Designing a nanobody against Q9YBD5

How does a binder grip a surface where oily and charged side chains lie side by side? Covering the oily ones releases water favorably, while covering a charge is costly unless a polar partner replaces that water. This is the problem posed by our target, the protein with UniProt accession Q9YBD5.

Target sequence: MEGEGLLVRKIRSGVVIDHIPPGRAFTMLKALGLLPPRGYRWRIAVVINAESSKLGRKDILKIEGYKPRQRDLEVLGIIAPGATFNVIEDYKVVEKVKLKLPEESQGVLRCPNPTCITRKEREKAVSKMVLVSQDPPAYRCVYCGTTVMGDEIHDLISP

Starting nanobody: EVQLVESGGGVVQPGGSLRLSCAASGYWFSMWVMSWVRQAPGKGPEWVSSIYASGGRTYYADSVKGRFTISRDNSKNTLYLQMNSLRPEDTALYYCAKDFWSWEKHDRSSQGTLVTVSS

Predicted starting complex, target first:
Amino acid sequence: MEGEGLLVRKIRSGVVIDHIPPGRAFTMLKALGLLPPRGYRWRIAVVINAESSKLGRKDILKIEGYKPRQRDLEVLGIIAPGATFNVIEDYKVVEKVKLKLPEESQGVLRCPNPTCITRKEREKAVSKMVLVSQDPPAYRCVYCGTTVMGDEIHDLISP
Amino acid sequence: EVQLVESGGGVVQPGGSLRLSCAASGYWFSMWVMSWVRQAPGKGPEWVSSIYASGGRTYYADSVKGRFTISRDNSKNTLYLQMNSLRPEDTALYYCAKDFWSWEKHDRSSQGTLVTVSS
């Protein structure tokens, strides 16, 4: 019965990300390294523009068999703060995390300023971006002061 | 599997113009920042310009601002560089790169297209 209310079958194990703002599911796949061709090794369900009592509309991402890595929560929190990250084992949610914007990003968000010392191989400086606004999301580079905001932040996630 | 094929280079006099193209395949072009990079003879790679996946924001090296324009056509999987007011110091092999970062690792996956500016 409950399966008929779901747009996609329940998964035995893996990750379900719910309450994704509409239009961001593929951005998440990109940031996780799961877009084709690499993503073809995974059973992935993407629901776009589903109804949501919280958001009005949402995306949902289900990745069967996926074991989350430490940086995944940071990466996904940058893309969709407020979304719900569910770890599934034996058809049950065993862990649930509300994604949030990290206060700092070292090595994950890279500075877009081409003259920043973190962009010069000789300097070997690791990028450090600090959260300066939650809504709209905004980060500032600690080295050159460059600030980025909104959806443009998503293009700065290092592979 | 990723393939980037540049074209449009040639020999031009100072003050001339060229338009470079980069045909992309093997990945979701519309999801990625794209960059132009150049390498003059005997020099290391130099970043020229980048364009966000959405096409909404562009970045340029100071040496080319006001003269070069990056653009993209996501329906054709093609990146462009319009080069105006060319100078002898723009002489280089030009190539495109996926994302802001891939060119930094000396990871060129394409042949590039040669631009020669000489009087």

Every structure and binding effect here is computed, not measured. Residues are numbered sequentially along each chain, without an antibody numbering scheme. Each step mutates the best design so far and is compared with it.

Is the W28L, E104Y variant predicted to bind the target more strongly?

Result: No, it appears to bind more weakly. One mutation shrinks an aromatic in the binder's first binding loop, and the other removes a negative charge from its third. Neither this variant nor the start has a reliable modelled position on the target, so contacts cannot explain the decline. We keep the start.

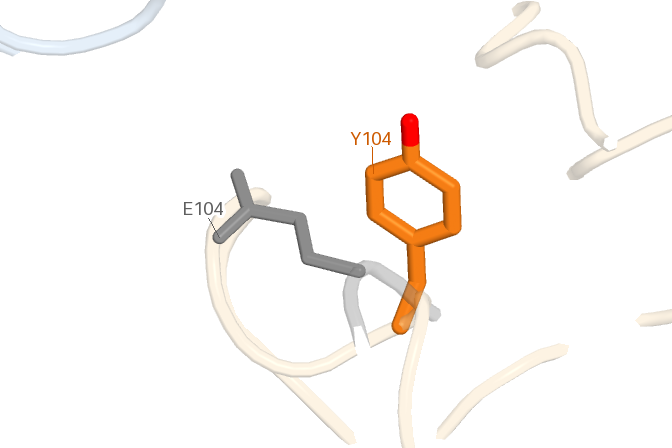
E104Y, with the old binder laid onto the new pose, the old side chain gray and the new orange; target residues, blue in close-ups, are too distant to draw. The close-ups each come from a single predicted structure, whose polar contacts are dashed; the text follows the consensus of the predictions, so the two can differ.

What do we expect from A53K with E104D?

Result: Binding is likely impaired. The binder's second loop gains a positive charge, and its acid at 104 becomes shorter. The placement remains uncertain, and we cannot blame either mutation alone. Both are dropped.

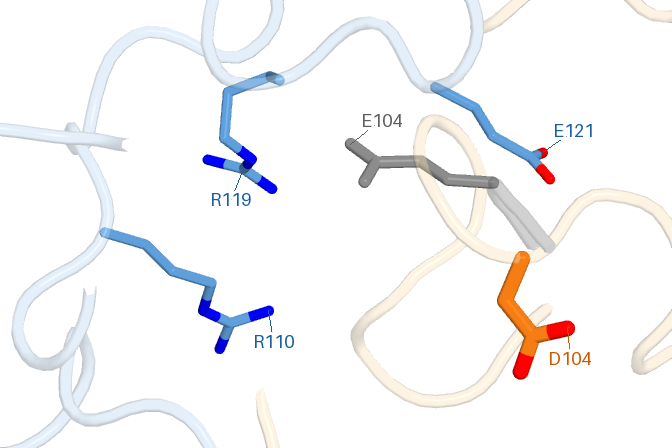
E104D, with target R110, R119 and E121.

With R57K, is the binder predicted to become less sticky?

Result: No, about equally sticky. The positive charge is conserved, which may be why, though we have no trustworthy contacts to consult. R57 stays.

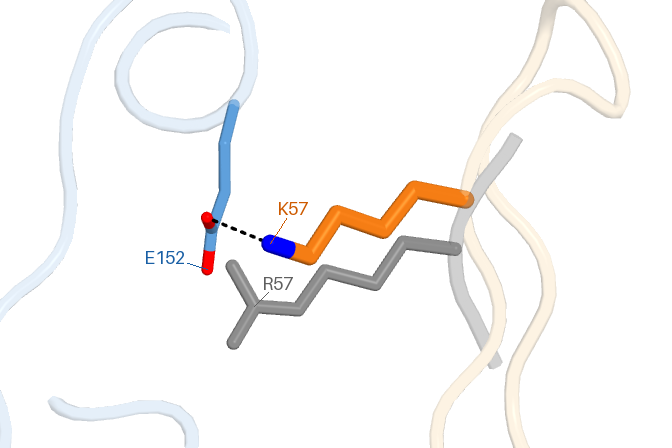
R57K, with target E152.

Is the M31L, A53S variant predicted to bind more strongly?

Result: Yes, it appears to, and the binder now takes up a well-defined position. Its L31 rests against target F26 and K30, with a backbone hydrogen bond to K30. Its S53 hydrogen bonds to target D155 through both backbone and side chain. Leucine suits an aromatic ring and a lysine's hydrocarbon stem, while serine offers an acid the hydroxyl that alanine lacks. We cannot divide the credit, and both mutations go forward.

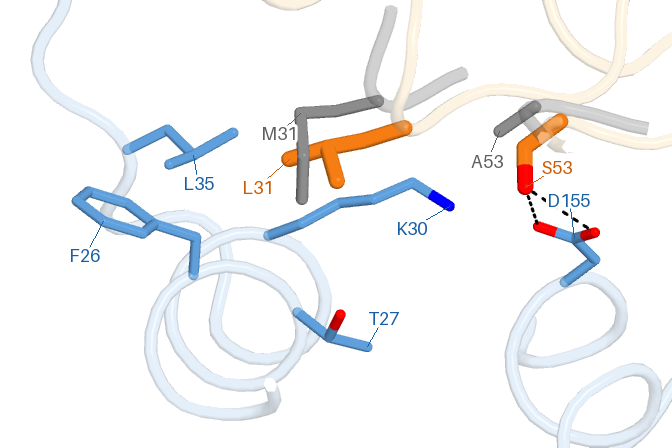
M31L and A53S, with target F26, T27, K30, L35 and D155.

What outcome should we expect from L31I?

Result: Binding is likely much impaired. Binder L31 lies against target F26 and K30, but with isoleucine the whole binder's placement becomes uncertain. These side chains are isomers, so shape is the probable cause: isoleucine branches nearer the backbone and may crowd the loop. We retain L31.

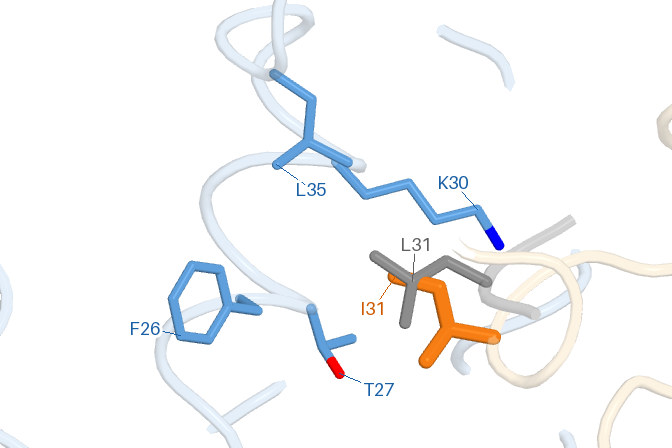
L31I, with target F26, T27, K30 and L35.

Does V33T make the modelled binder less sticky?

Result: No, it is about as sticky. Valine touches target D155, and the similarly sized threonine hydrogen bonds to it. That bond may only repay the cost of shedding water. Elsewhere, gains such as binder Y52 meeting target L156 accompany lost packing between binder L31 and target K30. Valine stays.

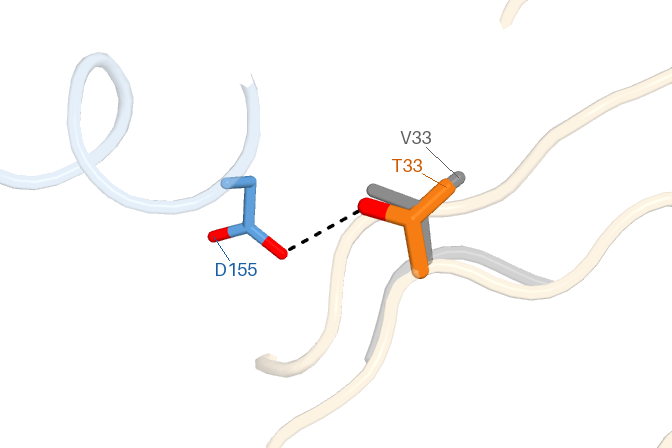
V33T, with target D155.

Is L31I together with S53A predicted to strengthen binding?

Result: No, binding appears far weaker. The binder gives up the leucine beside target F26 and K30 and the hydroxyl bonded to target D155, and can no longer be placed reliably. Since L31I alone is already very damaging, this step cannot tell us what serine is worth. Neither mutation is kept.

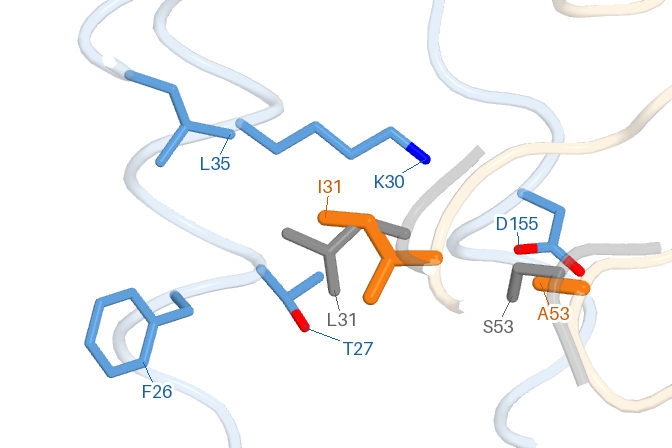
L31I and S53A, with target F26, T27, K30, L35 and D155.

What is the expected effect of V33A?

Result: Binding is likely much improved. Alanine touches target D155 just as valine does, while binder R57 gains a hydrogen bond to the backbone of target T147. We can infer that a smaller side chain lets neighboring residues settle better, which threonine, as bulky as valine, would not allow. A33 joins the best design so far.

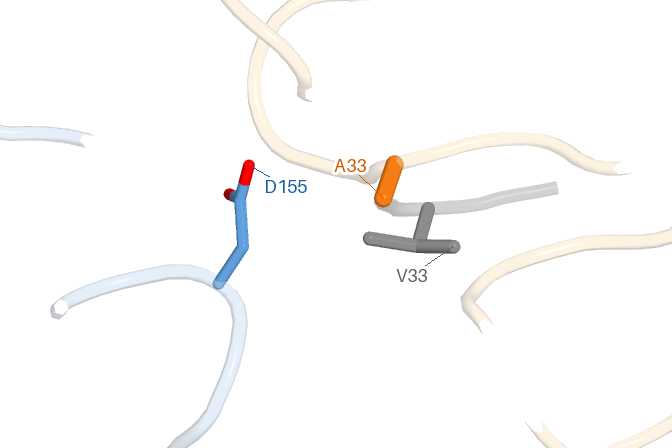
V33A, with target D155.

With W103D, should we expect a less sticky binder?

Result: No, predicted stickiness is about the same. Tryptophan only grazes target R119. Aspartate reaches target K120 and E121 and hydrogen bonds to the E121 backbone, but sits near that residue's negative charge. Binder D99 gains a salt bridge to target R110, while binder R57 loses its bridge to target E152. Gains and losses plausibly cancel, and W103 stays.

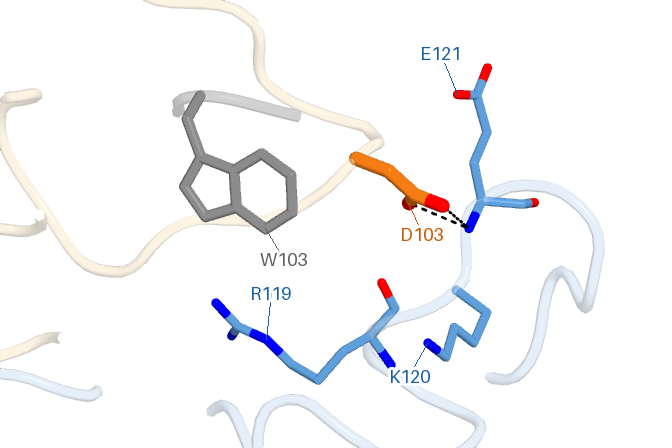
W103D, with the old binder laid onto the new pose, beside target R119, K120 and E121.

Is the F100W variant predicted to bind more strongly?

Result: No, it appears to bind more weakly. Either ring lies against target P112 and L156, and the backbone hydrogen bond to target R119 persists. Tryptophan even adds a bond to the P112 backbone. However, despite other gains, binder R57 loses its bond to target T147, and binder W101 its packing against target R119. The larger ring may displace its neighbors, so we keep F100.

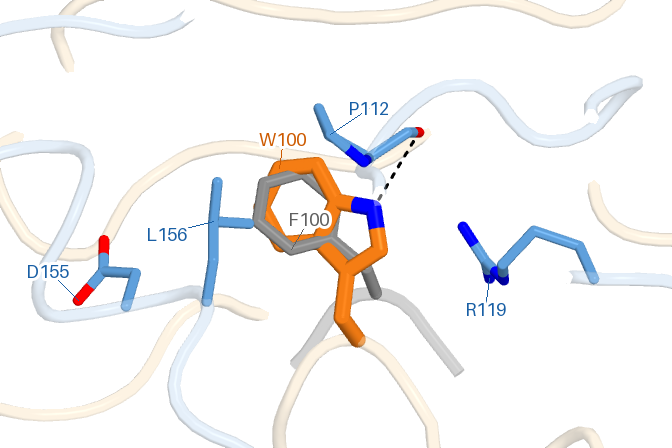
F100W, with target P112, R119, D155 and L156.

How is Y59M expected to compare with the best design so far?

Result: Binding is likely improved. Both residues touch target P112, but flexible methionine may fit around the proline more easily than a rigid ring does. Binder F100 now also reaches target D155, and binder W101 hydrogen bonds to the backbone of target C111. M59 is carried forward.

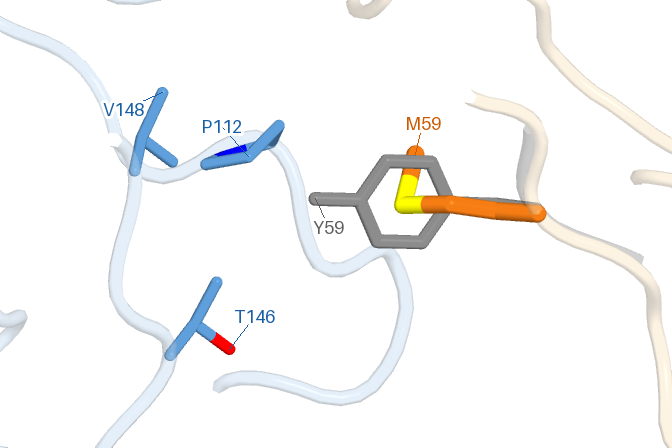
Y59M, with target P112, T146 and V148.

Does W101E leave the binder less sticky in the prediction?

Result: Yes, less sticky. Tryptophan spreads across target R110, R119 and L156 and bonds to the C111 backbone. Glutamate keeps only R110, forming a salt bridge there, and binder R57 loses its bond to target T147. Matching the charge apparently cannot replace the broad ring. W101 remains.

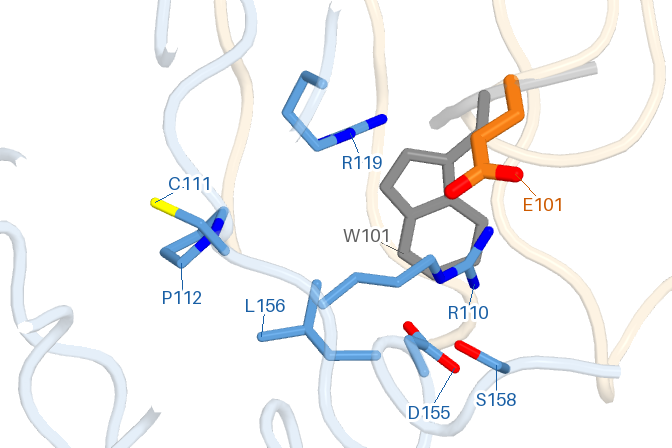
W101E, with target residues including R110, C111, R119 and L156.

Is the A33K variant predicted to bind more strongly?

Result: No, it appears to bind far more weakly. Lysine touches target D155, as alanine does, but forms no salt bridge. Binder M59 and F100 both lose target P112, and binder R57 loses target T147. Crowding is the likely reason, consistent with alanine also outranking valine and threonine. We keep A33.

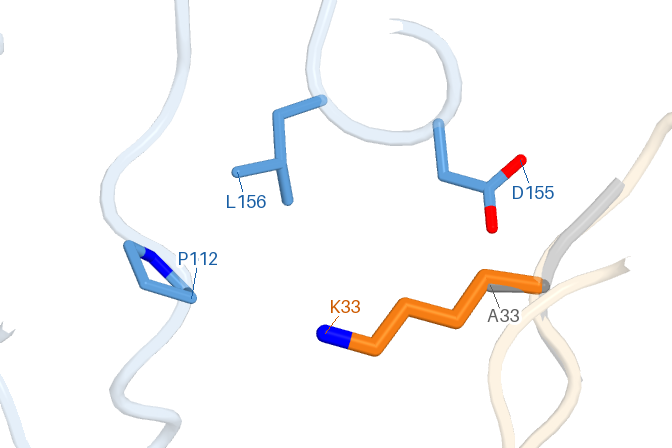
A33K, with target P112, D155 and L156.

What do we expect of F100R?

Result: Binding is likely much impaired. Phenylalanine covers target P112, D155 and L156 and makes a backbone hydrogen bond to target R119, whereas arginine finds no lasting partner. A flexible, charged side chain seems poorly suited to the oily proline and leucine, even with an acid nearby. F100 stays.

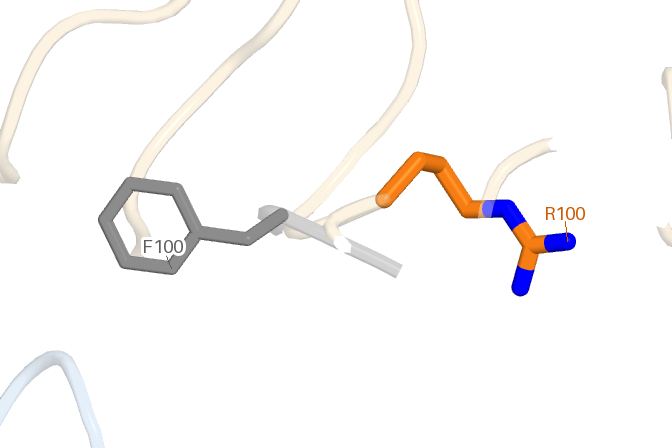
F100R, with the old binder laid onto the new pose and no target residue near enough to draw.

The best design overall carries M31L, V33A, A53S and Y59M. It is predicted to bind far better than the start, with a confidently modelled interface.

Final sequence: EVQLVESGGGVVQPGGSLRLSCAASGYWFSLWAMSWVRQAPGKGPEWVSSIYSSGGRTMYADSVKGRFTISRDNSKNTLYLQMNSLRPEDTALYYCAKDFWSWEKHDRSSQGTLVTVSS

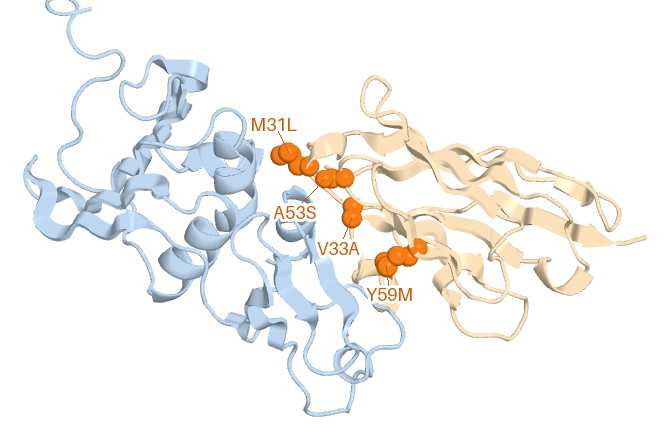
The whole final complex, with the target pale blue, the binder pale orange and side chains that differ from the start as orange spheres.

So what does this target want? The predictions favor nonpolar cover in two areas. Binder W28, L31 and W32 gather around target F26, K30 and L35, while binder W47, M59, F100 and W101 cover target P112, P114, L156 and nearby arginines. The clearest preferences there are leucine at 31, methionine over tyrosine at 59, phenylalanine at 100 and tryptophan at 101, along with a small alanine at 33 beside target D155.

Polar partners complete the modelled interface: binder S53 with target D155, binder R57 with target E152 and T147, and binder E104 with target R119, though no step establishes their separate worth. The predictions favor avoiding a branch near the backbone at binder position 31, bulk at 33, a larger ring or a positive charge at 100, and an acid in place of the ring at 101.